# Reading a nanobody interface on a Plasmodiidae apoptosis-related protein

The target is an apoptosis-related protein from Plasmodiidae, or possibly one domain of it. The site is largely helical, with hydrophobic side chains set among long polar and charged ones.

Target sequence: MNAERAEANSRLLELSKRNLENKTQKELEQKQKQEEQQEQRRIIMKSLLTPDAHARLSRIAIVKEEKARRIEDIIIRNSQMGLLHRKIDDEQLIKIIEQVSEKIYKKEPVIEIRRRKQFDDDDDFNEEDYT

Starting nanobody (VHH), 123 residues: EVQLVESGGGLVQPGGSLRLSCAASGFTFLLYSMSWVRQAPGKGLEWIGRITPLLSTKYNPSLESLVTISRDNSKNTLYLQMNSLRAEDTATYYCARTIPVGEDTDEYRMDYWGQGTTVTVSS

Folding the sequences together gives this model.
């Protein structure tokens, strides 16, 4: 009786240990995949932007990561559609940033039609200032 | 000129695994999405999945557990890993360059295709 219980407990412990090891391996693989995707994005951006434009976009990414990603996605999509014949310079990047900011701003007000007060904040159109 | 050349097809036993390759040339491979499509004998085309330049994948839900698409941008090569193959996976497999249809749509089209490589799953 005690020997059979001890053996059953040992089997349960071994299965639990194996499951934990599998979880950890899966998390490591996902992290490595995410790091690879980030590096690939960086390589692509360097190939599509002049150094000055790349530096500006990098600074935006530090403060507004999601906005920078949207700008990058637009650039990548335009490249895939064959619309880019030269690297994007700083002046062209600024125009893209303004277009993204304007689109986000217009979208936000439409979404918030129902309630102005207190919550989102008439004073808080400062999100446009992040551009 | 855009060229896509599939390889790695052949005869495989049921339950086996196979990795197909697609060598790309004539364009900047790392900037394009790529797709795999297959056609069983006497059947229509069946989309398998695609991989973006940022290594994001999307699969046909009916095949998702059986296939993995990857790419090596340094070798200009697209891969299709297939596992647990069955007789119904017998088909000609094509790679295709994939571009978006428009600026704000999730639709894509395949503008250049390879010649295909044939996979036969038989005991």
């Amino acid at each position: 009786m005690n020997a059979e219980r001890a053996e059953a407990n040992s089997r349960l412990l071994e299965l639990s240990k194996r499951n934990l090891e599998n979880k950890t391996q899966k998390e490591l693989e996902q992290k490595q995949k995410q790091e690879e995707q980030q590096e690939q994005r960086r390589i692509i951006m360097k190939s599509l932007l002049t150094p000055d434009a790349h530096a500006r976009l990098s600074r935006i990414a530090i403060v507004k990561e999601e906005k920078a990603r949207r700008i990058e996605d637009i650039i990548i999509r335009n490249s895939q559609m064959g619309l880019l014949h030269r690297k994007i310079d700083d002046e062209q990047l600024i125009k893209i940033i303004e277009q993204v900011s304007e689109k986000i701003y217009k979208k936000e007000p439409v979404i918030e039609i129902r309630r102005r007060k207190q919550f989102d904040d008439d004073d808080d159109f400062n999100e446009e200032d992040y551009t | 000129e855009v060229q896509l050349v599939e390889s790695g097809g052949g005869l495989v036993q049921p339950g086996g695994s196979l990795r197909l390759s697609c060598a790309a040339s004539g364009f900047t491979f790392l900037l394009y999405s790529m797709s795999w499509v297959r056609q069983a004998p006497g059947k229509g085309l069946e989309w398998i999945g695609r991989i973006t330049p940022l290594l994001s994948t999307k699969y046909n839900p009916s095949l998702e557990s059986l296939v993995t698409i990857s790419r090596d941008n340094s070798k200009n090569t697209l891969y299709l890993q297939m596992n647990s193959l069955r007789a119904e996976d017998t088909a000609t497999y094509y790679c295709a360059r994939t571009i978006p249809v428009g600026e704000d749509t999730d639709e894509y089209r395949m503008d250049y295709w390879g010649q295909g490589t044939t996979v036969t799953v038989s005991s």

All structures and binding effects here are predicted by computation, not observed in experiments. Numbering runs sequentially along each chain, without an antibody scheme.

At the start, the binder's CDR1 loop rests on target Ile44 and Leu48, CDR2 meets target Glu36, Arg41, Ile76 and Gln80, and CDR3 gathers around target Arg77. Each step changes the best binder so far, called the incumbent, and is judged against it.

## 1. p.Glu103Ile

With p.Glu103Ile in CDR3, predicted binding is essentially unchanged. Isoleucine keeps the backbone hydrogen bond to target Arg77 and adds packing against that residue and target Met81. The extra contact brings no clear benefit, so the starting design remains the incumbent.

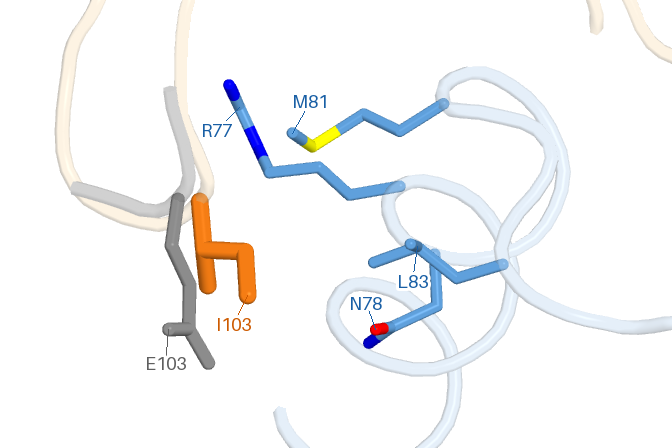
The p.Glu103Ile change, with the old side chain gray, the new one orange, and target Arg77, Asn78, Met81 and Leu83 blue. These views use one predicted model apiece and draw its polar contacts as dashes; the discussion ignores those that don't recur across predictions.

## 2. p.Leu31Thr and p.Pro53Gln

Pairing p.Leu31Thr in CDR1 with p.Pro53Gln in CDR2 leaves predicted binding about the same. The smaller threonine holds target Leu48 but loses Ile44. Where proline lies against target Gln80, glutamine reaches Ile44, Ile76 and Gln80, hydrogen-bonding to Gln80 and, through its backbone, to Gln40. Gains and losses may cancel, and neither change is kept.

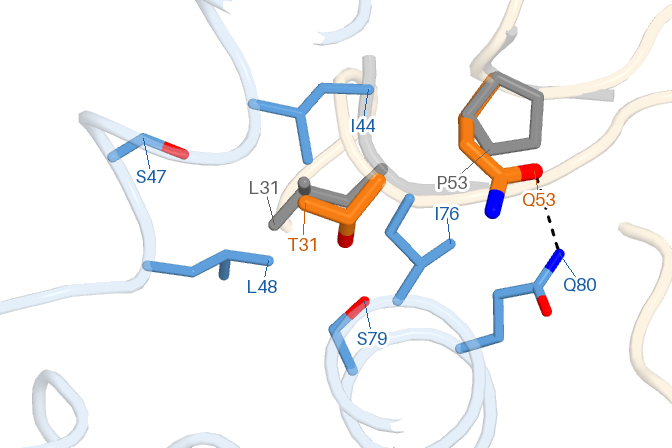
The p.Leu31Thr and p.Pro53Gln changes near target Ile44, Leu48, Ile76 and Gln80.

## 3. p.Leu55Asn and p.Thr105Tyr

Together, p.Leu55Asn in CDR2 and p.Thr105Tyr in CDR3 make predicted binding far weaker. In the incumbent, the leucine touches target Glu36 and the threonine's backbone hydrogen-bonds to target Arg77. The variant cannot be placed reliably, so contacts cannot explain the loss or assign it to either change. Both are dropped.

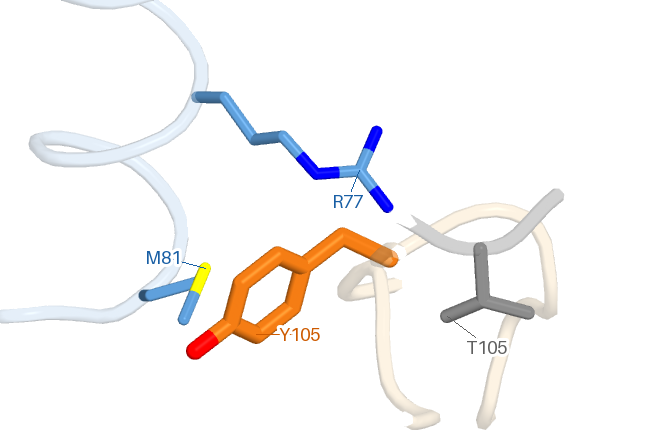
The p.Thr105Tyr change, laid onto the earlier pose beside target Arg77 and Met81.

## 4. p.Ile99Val

After p.Ile99Val in CDR3, predicted binding holds level. Both side chains merely graze target Gln80, which probably explains why one carbon fewer matters little. Isoleucine stays.

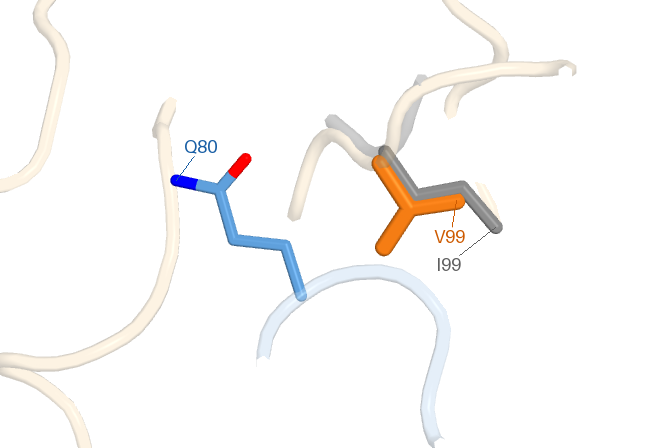
The p.Ile99Val change beside target Gln80.

## 5. p.Leu54Thr

The CDR2 change p.Leu54Thr leaves predicted binding roughly unchanged. Threonine retains leucine's contact with target Arg41 but not Ile76. The pose shifts and binder Tyr32 settles against target Gln80, perhaps compensating. The incumbent stands.

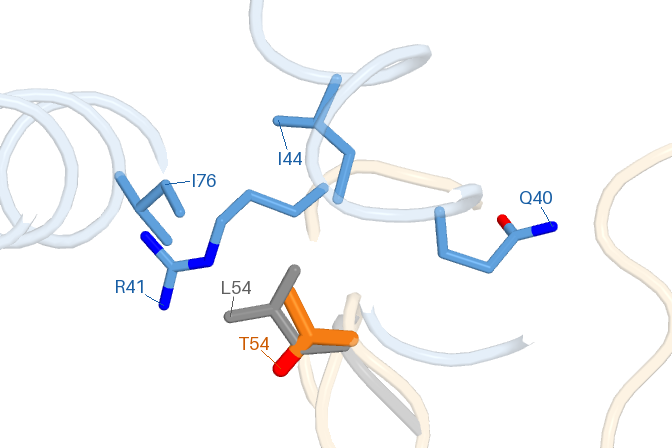
The p.Leu54Thr change near target Arg41 and Ile76, with the old binder laid onto the new pose.

## 6. p.Ser33Thr and p.Leu54Thr

Combining p.Ser33Thr in CDR1 with p.Leu54Thr makes little difference to predicted binding. Binder position 33 only brushes target Gln80 either way. Binder Thr54 again misses target Ile76, and the shifted pose lifts binder Pro53 off target Gln80. Those contacts seem dispensable here, but neither change is adopted.

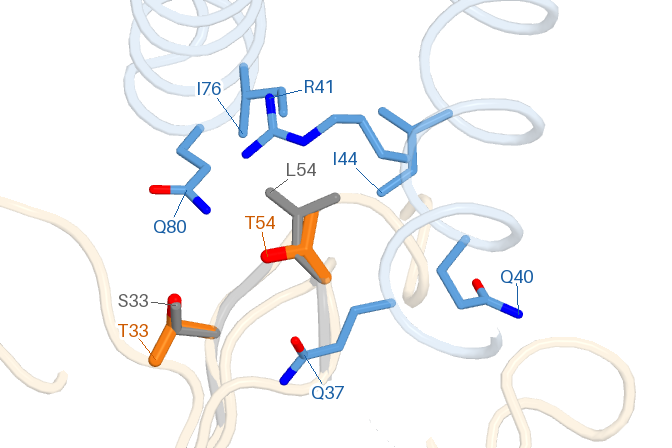
The p.Ser33Thr and p.Leu54Thr changes near target Arg41, Ile76 and Gln80, with the old binder laid onto the new pose.

## 7. p.Leu30Phe

With p.Leu30Phe in CDR1, predicted binding is stronger. Leucine contacts target Ile44, while phenylalanine covers both Ile44 and Ser47, about one helical turn apart. The broad ring plausibly buries more of that helix face. This variant becomes the incumbent.

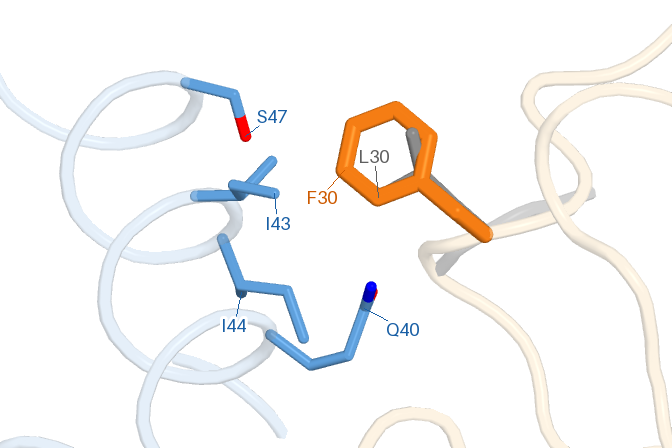
The p.Leu30Phe change beside target Gln40, Ile43, Ile44 and Ser47.

## 8. p.Phe30Val

The change p.Phe30Val sharply reduces predicted binding. No dependable pose emerges, so valine's contacts are unknown. Its short, branched side chain may be unable to replace the ring across target Ile44 and Ser47, consistent with the longer leucine faring in between. Phenylalanine stays.

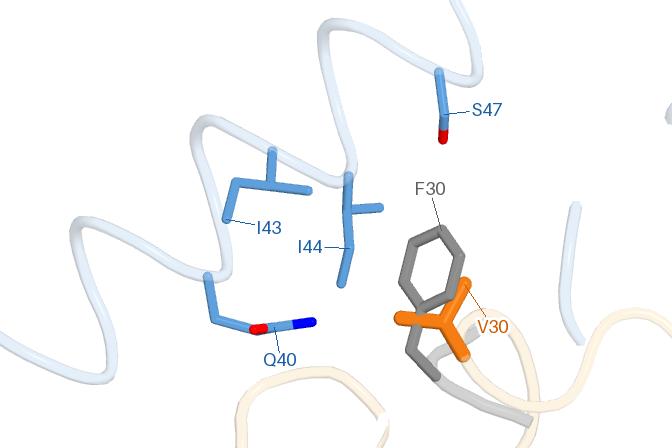
The p.Phe30Val change with target Gln40, Ile43, Ile44 and Ser47.

## 9. p.Leu55His

Under p.Leu55His, predicted binding is weaker. The incumbent's leucine lies against target Glu36 and Gln40, with a backbone hydrogen bond to target Gln37. In a shifted pose, histidine preserves the packing but trades that bond for one to Glu36, while binder Leu54 gains target Gln40. The exchange appears unfavorable, and leucine is retained.

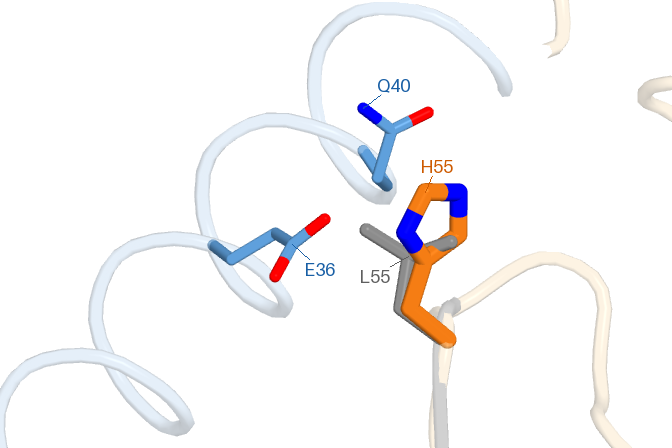
The p.Leu55His change near target Glu36 and Gln40, with the old binder laid onto the new pose.

## 10. p.Pro53Arg

Introducing p.Pro53Arg reduces predicted binding. Proline now only skims target Gln40, Ile44 and Gln80. Arginine presses against the latter two and hydrogen-bonds to target Ser79 and the Ile76 backbone. However, binder Leu31 loses target Leu48, and binder Pro100 loses target Arg77 and Met81. Accommodating the long side chain seems to cost more than it adds, so it is not kept.

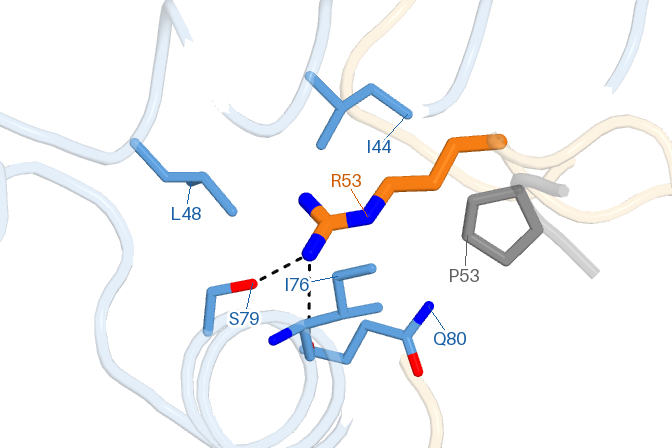
The p.Pro53Arg change among target Ile44, Leu48, Ile76, Ser79 and Gln80.

## 11. p.Leu55Trp

The change p.Leu55Trp gives weaker predicted binding. Tryptophan spreads over target Glu36, Gln37 and Gln40 but lacks leucine's backbone bond to Gln37. As the pose moves, binder Leu54 takes up such a bond and touches target Gln40, leaving target Ile76. As with histidine, a ring may fit less comfortably here, and the incumbent stands.

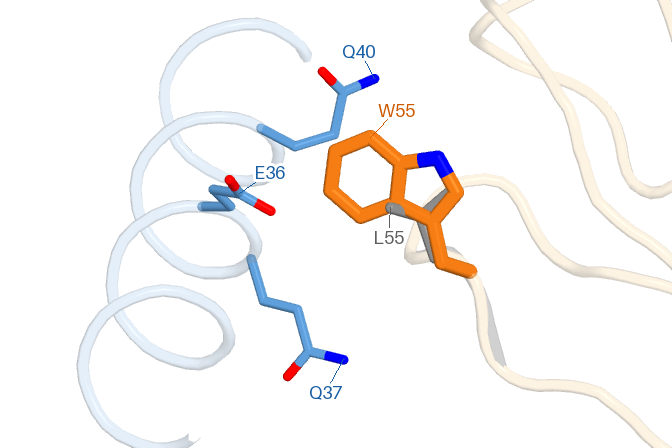
The p.Leu55Trp change near target Glu36, Gln37 and Gln40, with the old binder laid onto the new pose.

## 12. p.Leu31Tyr and p.Pro100Leu

With p.Leu31Tyr in CDR1 and p.Pro100Leu in CDR3, predicted binding is reduced. Tyrosine keeps target Leu48, loses Ile44 and makes a backbone hydrogen bond to Ser79. The new leucine preserves proline's packing and adds a backbone-to-backbone bond with target Gln80.

In the shifted pose, binder Leu54 reaches target Ile44. A salt bridge forms between binder Asp106 and target Arg77, while one between binder Asp104 and target Lys103 breaks. Neither change can be blamed alone, and both are dropped.

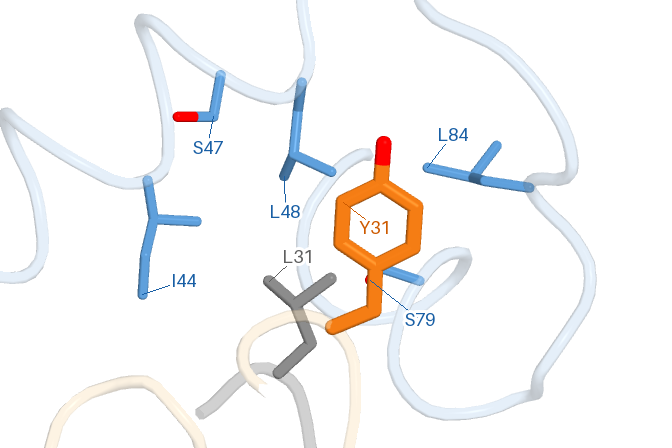
The p.Leu31Tyr change beside target Ile44, Leu48 and Ser79.

## 13. p.Glu103Ile and p.Asp104Trp

The CDR3 pair p.Glu103Ile and p.Asp104Trp improves predicted binding. Isoleucine keeps the backbone bond to target Arg77 and nestles among target Ile74, Arg77, Asn78, Met81 and Leu83. Tryptophan gives up aspartate's salt bridge to target Lys103 and instead covers target Ile74, Gln99, Val100 and Lys103. Even charged residues such as lysine and arginine offer hydrocarbon stems for packing.

Elsewhere, target Gln80 gains a backbone hydrogen bond from binder Leu31 and packing from binder Ile99, and binder Tyr108 hydrogen-bonds to target Arg77. Since p.Glu103Ile alone is neutral on an earlier incumbent, the gain probably needs the tryptophan, alone or in partnership. Both changes carry forward.

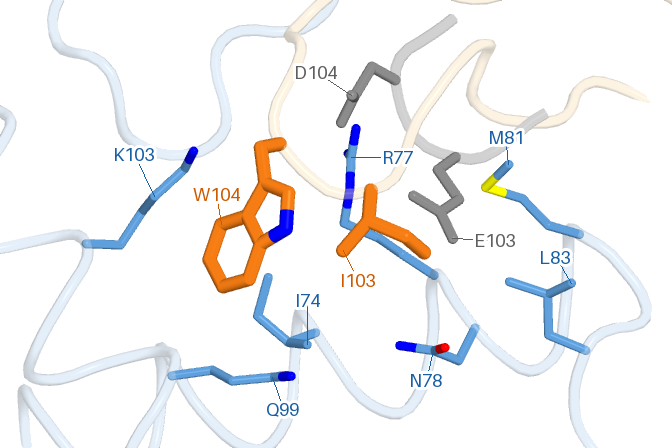
The p.Glu103Ile and p.Asp104Trp changes among target Ile74, Arg77, Met81, Leu83, Gln99 and Lys103.

## 14. p.Pro53Ala

Following p.Pro53Ala, predicted binding is stronger. Alanine, like proline, hardly meets target Gln40, Ile44 and Gln80, so its own contacts do not explain this. Removing proline's ring may let the backbone relax: the pose shifts, binder Leu55 makes a backbone bond to target Gln37, and binder Met110 reaches target Phe125. Alanine joins the incumbent.

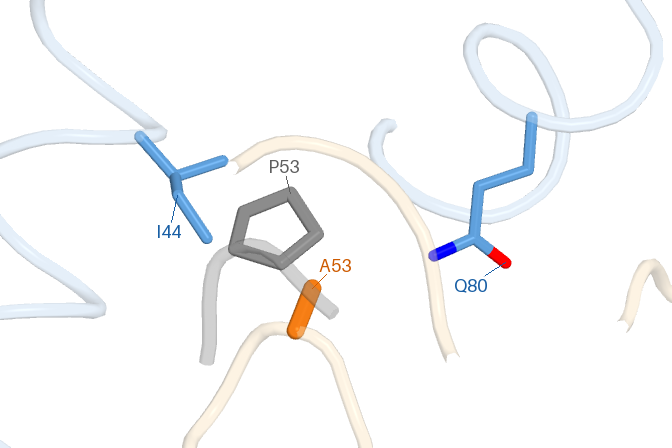
The p.Pro53Ala change near target Ile44 and Gln80.

## 15. p.Tyr32Trp

The CDR1 change p.Tyr32Trp weakens predicted binding. Either ring rests on target Gln80, and binder Trp104 even gains contact with target Glu108. The contacts leave the loss unexplained. Tyrosine stays.

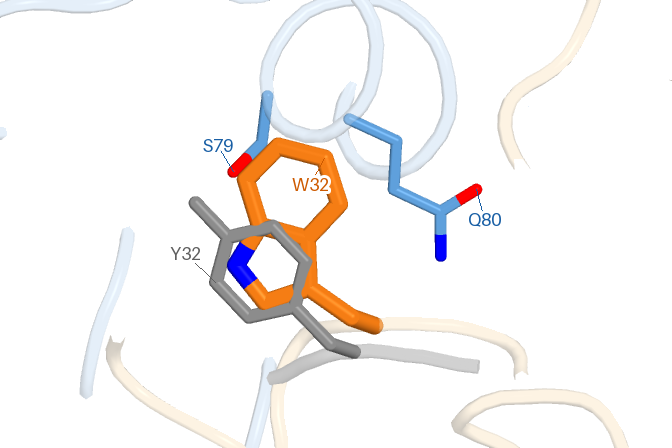
The p.Tyr32Trp change beside target Ser79 and Gln80.

## 16. p.Ser56His and p.Tyr108Phe

With p.Ser56His in CDR2 and p.Tyr108Phe in CDR3, predicted binding is about unchanged. Histidine turns a glancing contact with target Gln37 into packing and a hydrogen bond. Phenylalanine, lacking a hydroxyl, loses the bond to target Arg77, which pairs with binder Asp106 in the shifted pose. Binder Trp47 and Met110 leave target Tyr130 and Phe125, respectively. These effects may balance, and the incumbent stands.

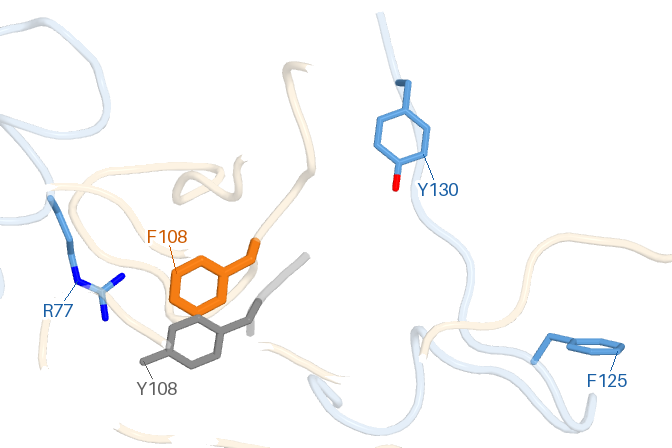
The p.Tyr108Phe change with target Arg77, Phe125 and Tyr130.

## 17. p.Leu31Asn and p.Glu107Lys

Making p.Leu31Asn in CDR1 alongside p.Glu107Lys in CDR3 reduces predicted binding. The pose shifts, and polar asparagine keeps the backbone bond to target Gln80 but loses target Ile44 and Leu48. Binder position 107 stays marginal, near target Arg77. Lost hydrophobic packing is a likely cause, though repulsion between lysine and arginine could contribute. Neither change is kept.

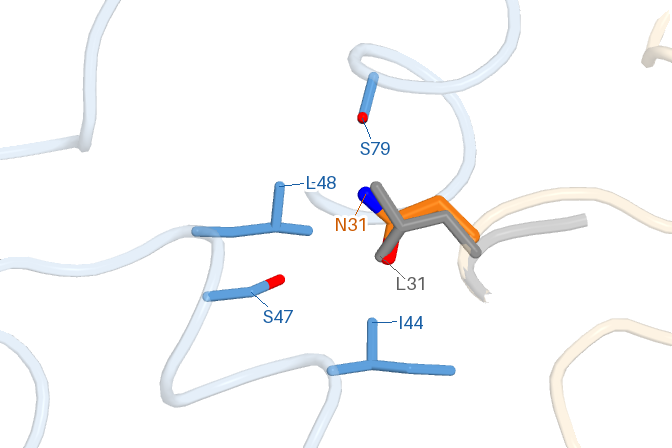
The p.Leu31Asn change beside target Ile44, Ser47, Leu48 and Ser79.

## What the target wants

The best design carries p.Leu30Phe, p.Pro53Ala, p.Glu103Ile and p.Asp104Trp. Its predicted binding is far stronger than the start's, and its interface is modelled with confidence.

Final sequence: EVQLVESGGGLVQPGGSLRLSCAASGFTFFLYSMSWVRQAPGKGLEWIGRITALLSTKYNPSLESLVTISRDNSKNTLYLQMNSLRAEDTATYYCARTIPVGIWTDEYRMDYWGQGTTVTVSS

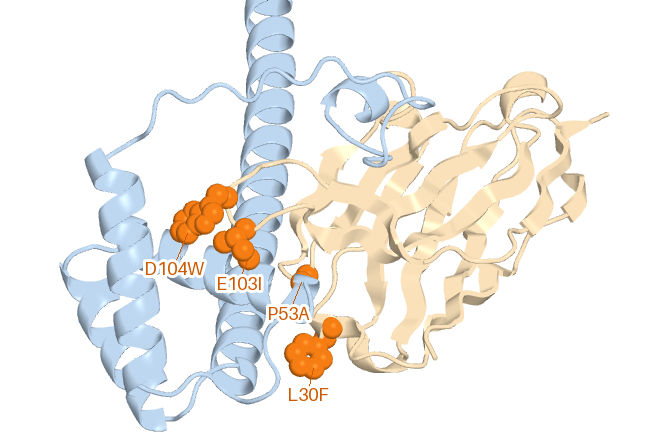
The final complex, with the target pale blue, the binder pale orange and side chains that differ from the start as orange spheres.

The predictions favor hydrophobic coverage of two patches. On one, binder Phe30 and Leu31 cover target Ile44, Ser47 and Leu48. On the other, binder Ile103 and Trp104 surround target Ile74, faring better as a pair than two acidic residues.

Between these patches, target Arg77 takes hydrogen bonds from binder Tyr108 and the binder backbone at 102, 103 and 105, while binder Tyr32 and Pro100 rest on target Gln80. Binder Met110 and framework Trp113 meet target Phe125, and framework Trp47 meets target Tyr130, though these three positions are never varied.

In CDR2, the predictions prefer a small alanine at 53 and leucine at 55, and tolerate threonine at 54. Across the binder, they disfavor valine at 30, tryptophan at 32, arginine at 53, and histidine or tryptophan at 55. Replacing binder Leu31 with more polar residues never helps, although that evidence comes only from paired changes. Extra bulk or a new hydrogen bond is not enough by itself to improve predicted binding, especially when neighboring contacts are lost.